# Tuning a minibinder against a sigma-70 factor

The target is an RNA polymerase sigma-70 factor from Prevotellaceae, possibly a single domain of it: MEIAKDIILRMAQGDQSAFETMFRRFYPKVHRFVSLLLKNREDTNDVCQIIFIKVWNKREKFIRIRDFDAYLFILTKYTVINYLSTQRSIPLDIDNLANLYANTSSPYDDVVAKDTQVLIDMVVENMPPQRQAVYRMSREQHLTNEEIAACLGIQKKTVENHLNLALKEIKKTLYLMVFIVWHWV

The starting design is a minibinder of 71 residues: SEEEERRRIRKELKKEAKRLSRQLIATFRIIKELAKSEDEDAKEIRKILIKLFLRLEIEIVDIKFYIAWLS

The site is mostly helical. Binder helix 1 lies against target residues including Y108, D115, M122 and W184. Helix 2 runs from the target's E125 and N126, past L176, M177 and I180, to an aromatic patch around F33 and F73. Every structure here is modelled, and every verdict on binding is a prediction drawn from those models rather than a measurement.

Each mutant is built on the current lead and compared with it, beginning with the starting design. Swaps are always in the binder.

1. What does R to V at position 46 do? It is predicted to be harmless, though no gain, so the lead stays. Arginine forms a salt bridge with target E125, while valine has no lasting partner, which suggests the bridge contributes little.

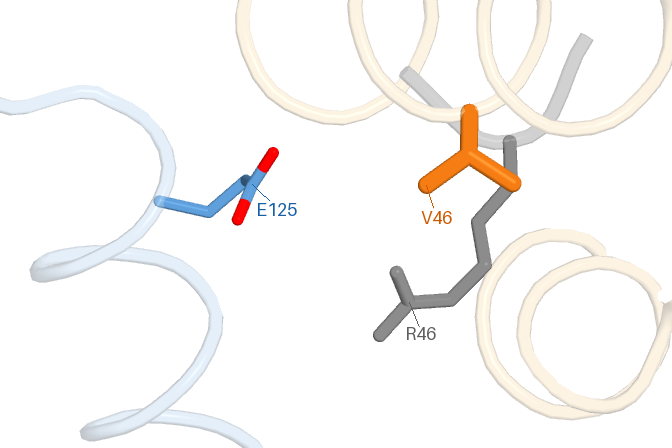
R to V at position 46 beside target E125, with the old side chain gray, the new one orange and target residues blue. The close-ups each come from a single predicted structure, whose polar contacts are dashed; the text follows the consensus of the predictions, so the two can differ.

2. How about F to K at position 28? This mutant is far less likely to bind, by the model. On helix 1, phenylalanine rests against target V111, D115, V118 and M122. With lysine, the binder cannot be placed reliably, perhaps because this largely greasy surface needs a nonpolar partner.

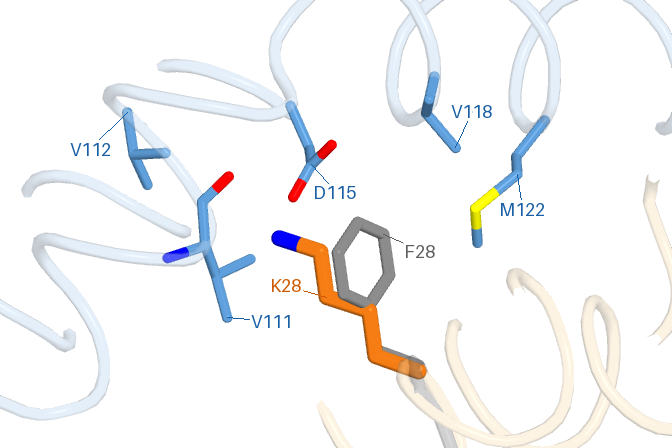
F to K at position 28, overlaid on the lead's pose near target V111, D115, V118 and M122.

3. And F to Q at position 28? The modelled interface deteriorates sharply. Glutamine replaces the ring lying on target V118 and M122, and no dependable arrangement emerges. Since glutamine is neutral, losing the hydrophobic ring is a likelier explanation for both swaps here than adding charge.

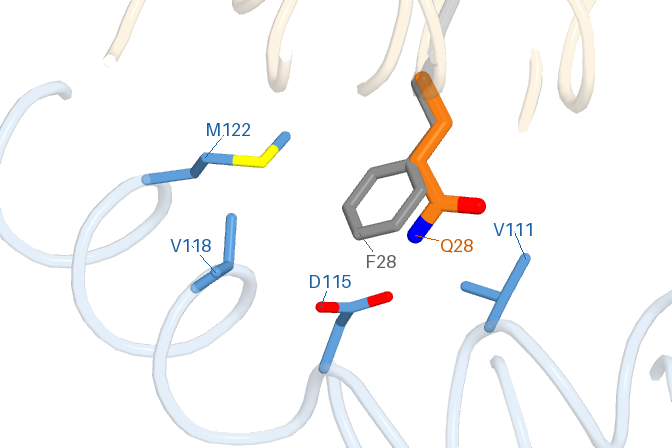
F to Q at position 28, overlaid on the lead's pose near target V111, D115, V118 and M122.

4. What comes of F to Y at position 65? The mutant is predicted to bind worse. Phenylalanine reaches from helix 2 into a pocket of target F33, L37, F73, K77, I81 and F179. Tyrosine leaves the binding mode uncertain, and its extra hydroxyl may be costly to bury there.

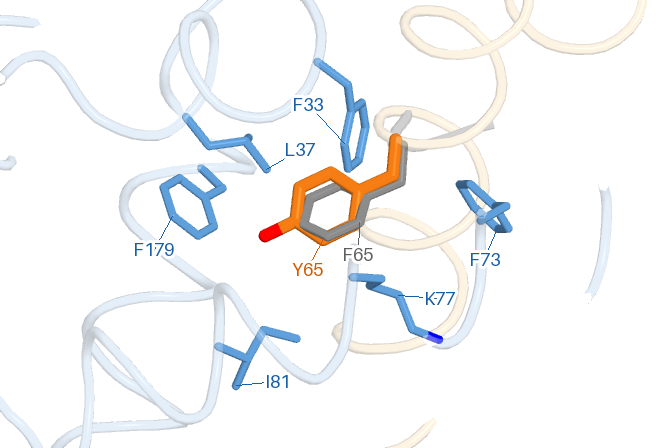
F to Y at position 65 among target F33, L37, F73, K77, I81 and F179.

5. What if S to E at position 21 comes with K to G at position 32? The pair is predicted to be very harmful. It removes serine's hydrogen bond to target Y108 and lysine's salt bridge to target D115, and the model finds no convincing fit. Charge beside aromatic rings or a helix loosened by glycine could each be responsible.

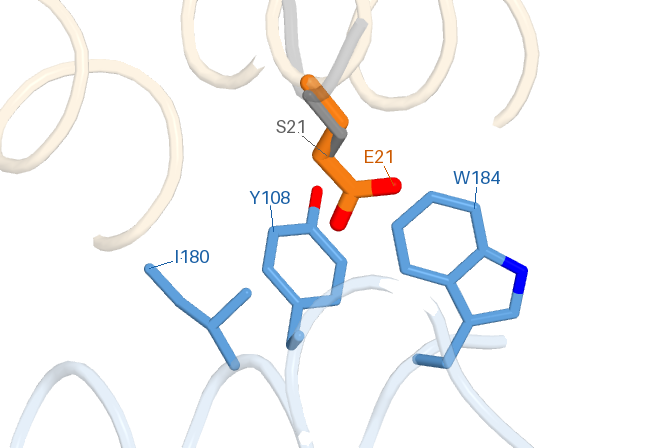
S to E at position 21, overlaid on the lead's pose near target Y108, I180 and W184.

6. How do K to N at position 32 and F to I at position 53 fare together? They make a much poorer predicted binder. The lysine that pairs with target D115 goes, as does the ring covering target L119, M122 and M177. The new contacts are uncertain, and neither swap can be blamed alone.

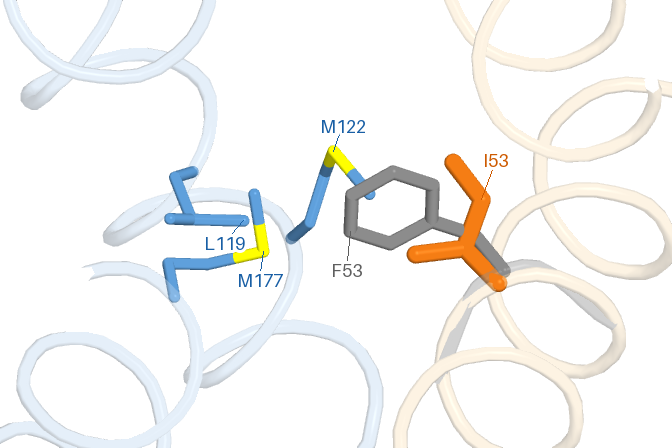
F to I at position 53, overlaid on the lead's pose near target L119, M122 and M177.

7. What happens with S to I at position 21? The modelled interface improves, and this mutant becomes the current lead. Serine touches target Y108 and W184, hydrogen bonding to the former, whereas isoleucine leans on target I180. Nonpolar packing seems worth more here than that bond. Elsewhere, binder K64 trades packing against target F179 for a hydrogen bond to its backbone, and binder K18 and F28 lose touch with target W184 and V111, respectively.

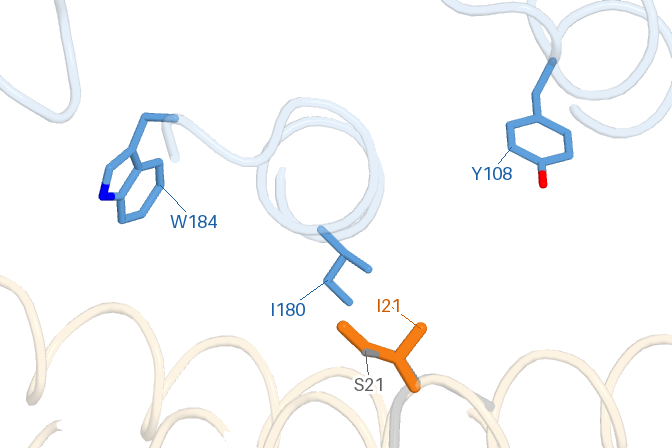
S to I at position 21 with target Y108, I180 and W184.

8. What about F to K at position 65? It is predicted to bind far worse. The ring fills the pocket around target F33, L37 and F73, while the lysine mutant has no clear placement. Burying a charge among those side chains is probably expensive, especially near the target's positive K77.

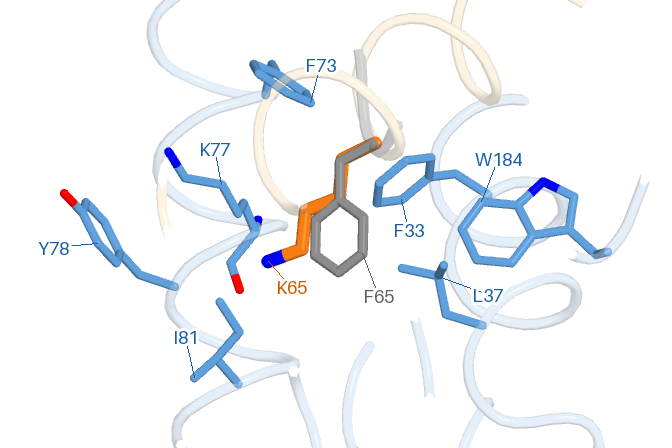
F to K at position 65, overlaid on the lead's pose near target F33, L37, F73, K77 and I81.

9. Does L to K at position 24 matter? Yes, it is predicted to be very harmful. This helix 1 leucine nestles against target M177 and I180. Lysine yields no trustworthy complex, plausibly because it brings charge into a hydrophobic contact.

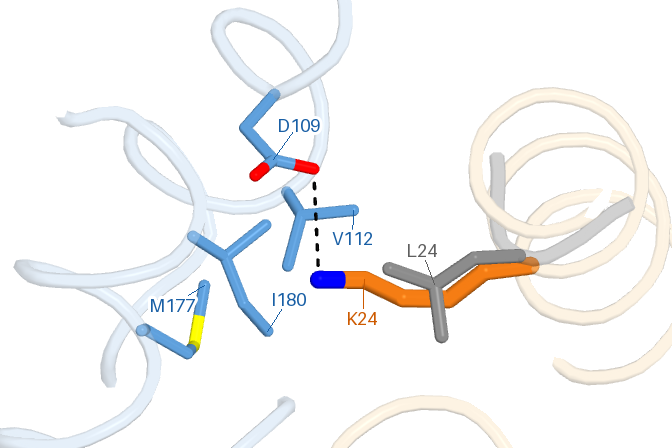
L to K at position 24 with target D109, V112, M177 and I180.

10. What follows from I to F at position 50 plus F to D at position 65? Binding becomes far less likely, by the model. Isoleucine sits on target M122 and E125, and phenylalanine occupies the aromatic pocket, but where their replacements sit is unresolved. Aspartate in that pocket is a natural suspect, although added bulk at position 50 may contribute.

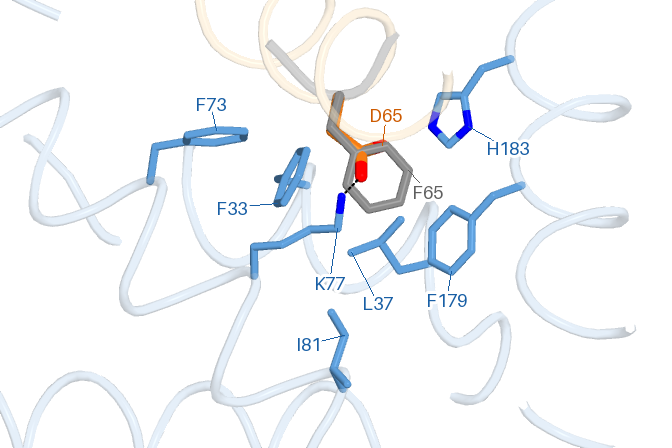
F to D at position 65 among target F33, L37, F73, K77, I81 and F179.

11. How does V to L at position 61 turn out? The modelled interface deteriorates badly. Valine touches target L176 and I180, while leucine touches L176 and F179. Binder F53 gains target M177, but binder K51 loses its hydrogen bond to target N126, and binder E57 loses target T173 and L176. The longer side chain may be nudging helix 2 out of position.

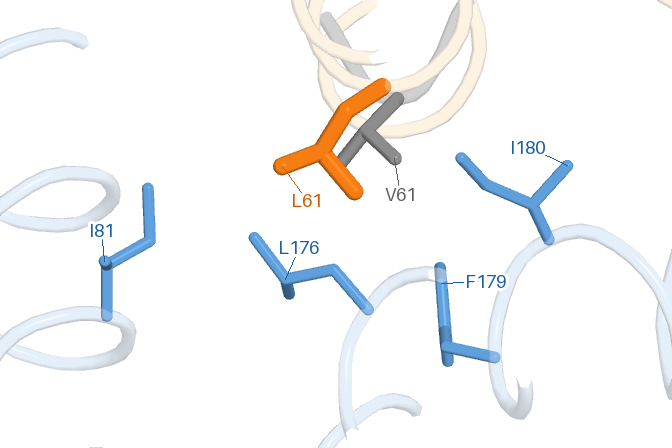
V to L at position 61 with target I81, L176, F179 and I180.

12. What is the effect of L to H at position 54? The result is a poorer predicted binder. Leucine contacts target N126, and histidine adds V123. Binder K14 and K64 also pick up contacts, but binder I50, K51 and E57 lose theirs with target E125, N126 and T173, respectively. Accommodating the polar ring may disturb its neighbours.

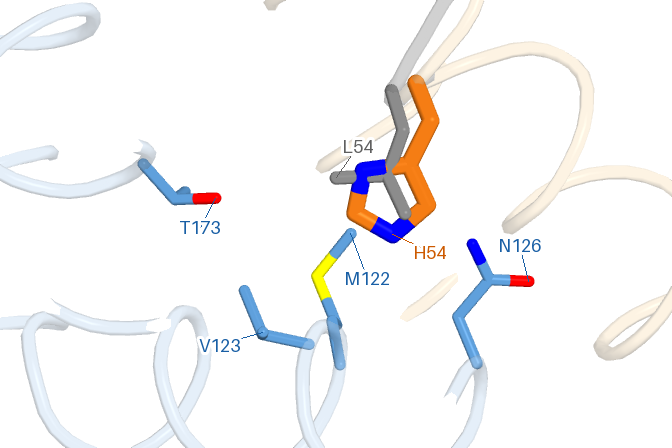
L to H at position 54 with target M122, V123, N126 and T173.

13. What of I to W at position 60 alongside Y to W at position 66? Together they are predicted to bind much worse. The original residues meet target I180 and F73, respectively, and the double mutant cannot be positioned with confidence. Either tryptophan, or both, may be too bulky.

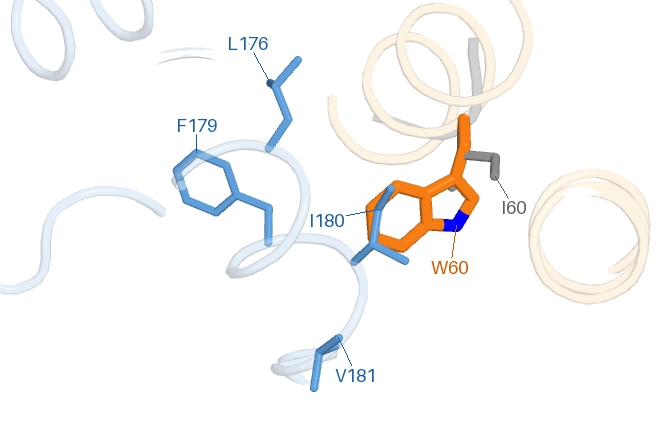
I to W at position 60, overlaid on the lead's pose near target L176, F179, I180 and V181.

14. Where does K to Y at position 51 leave the design? It is far less likely to bind, by the model. Lysine donates a hydrogen bond to target N126, and with tyrosine the binder's placement is doubtful. A rigid ring may suit this polar spot poorly, but one lost bond hardly explains so large a drop.

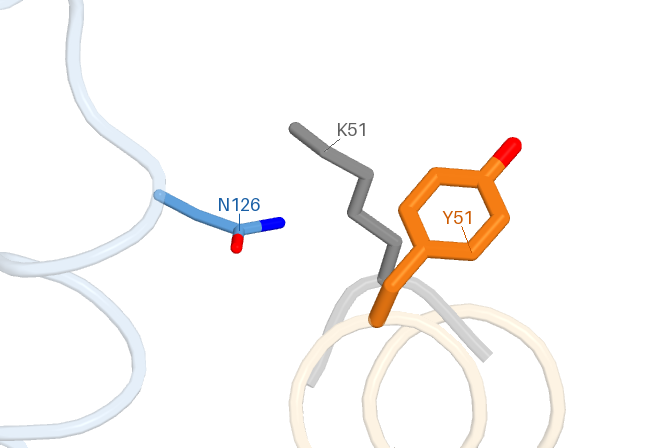
K to Y at position 51 beside target N126.

15. What do V to A at position 61 and K to M at position 64 do together? They are predicted to be helpful, and both pass into the current lead. Alanine keeps valine's contacts with target L176 and I180. Methionine gives up lysine's hydrogen bonds to the backbone of target F179 and I180, packing against those residues and H183 instead. Binder F53 gains target M177 and binder F65 gains target L176, while binder E57 loses target I180. A snugger nonpolar fit is plausible, but the credit cannot be divided.

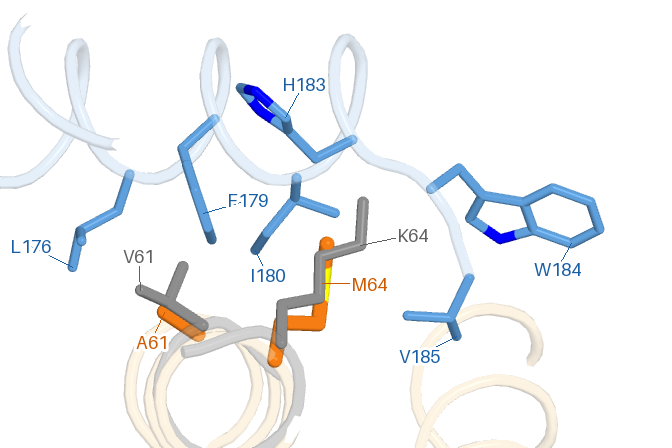
V to A at position 61 and K to M at position 64 with target L176, F179, I180, H183 and W184.

16. How does E to T at position 57 compare? It is a better predicted binder and takes over as the current lead. Glutamate touches target T173, L176 and M177 and hydrogen bonds to the M177 backbone. Threonine keeps only the packing against L176 and M177, so a small, uncharged residue may suit these hydrophobic neighbours better.

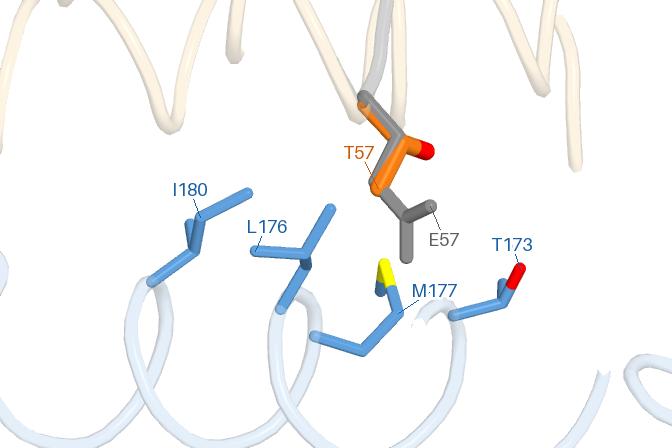
E to T at position 57 with target T173, L176, M177 and I180.

17. What about E to D at position 38? Predicted binding is essentially unchanged, and the lead stays. Neither side chain in this binder loop makes lasting contact with the target, which probably explains the indifference.

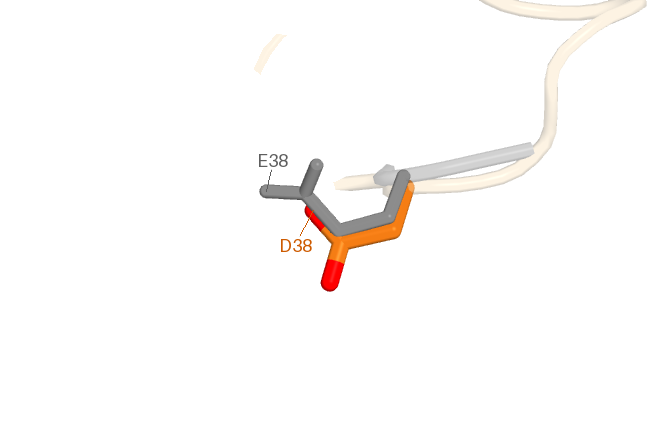
E to D at position 38, with no target residue close enough to draw.

The best design overall is mutant 16, which carries I21, T57, A61 and M64. Its modelled interface is confident, and it is predicted to bind far better than the start.

Its sequence is: SEEEERRRIRKELKKEAKRLIRQLIATFRIIKELAKSEDEDAKEIRKILIKLFLRLTIEIADIMFYIAWLS

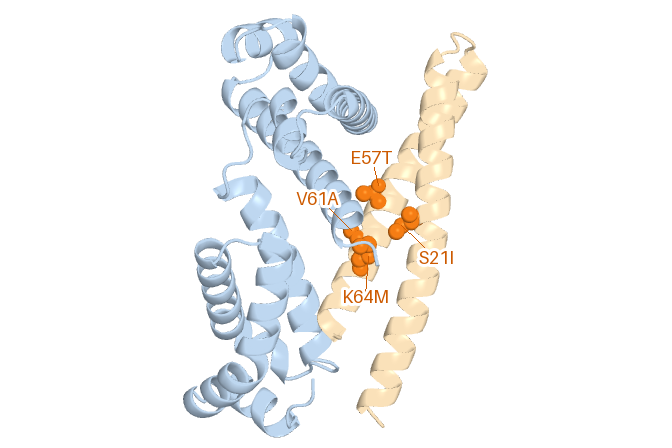
The final complex, with the target pale blue, the binder pale orange and side chains that differ from the start as orange spheres.

So what does this target want? The predictions favor hydrophobic coverage from both helices: binder F28 against target V118 and M122, binder L24 against target M177, and binder F65 in the pocket around target F33 and F73. Binder F53 and W69 also pack extensively, though neither is tested alone.

Along the target stretch from L176 to W184, the predictions favor uncharged binder residues of suitable size: isoleucine at 21, threonine at 57, and alanine at 61 paired with methionine at 64. Binder K32 and D62 retain salt bridges to target D115 and K77, while the bridge from binder R46 appears dispensable.

The models argue against polar or charged replacements at binder positions 24, 28 and 65, leucine at 61, histidine at 54, and paired tryptophans at 60 and 66. They also disfavor tyrosine at 51, even though the lysine there has no steady target contact in the final model.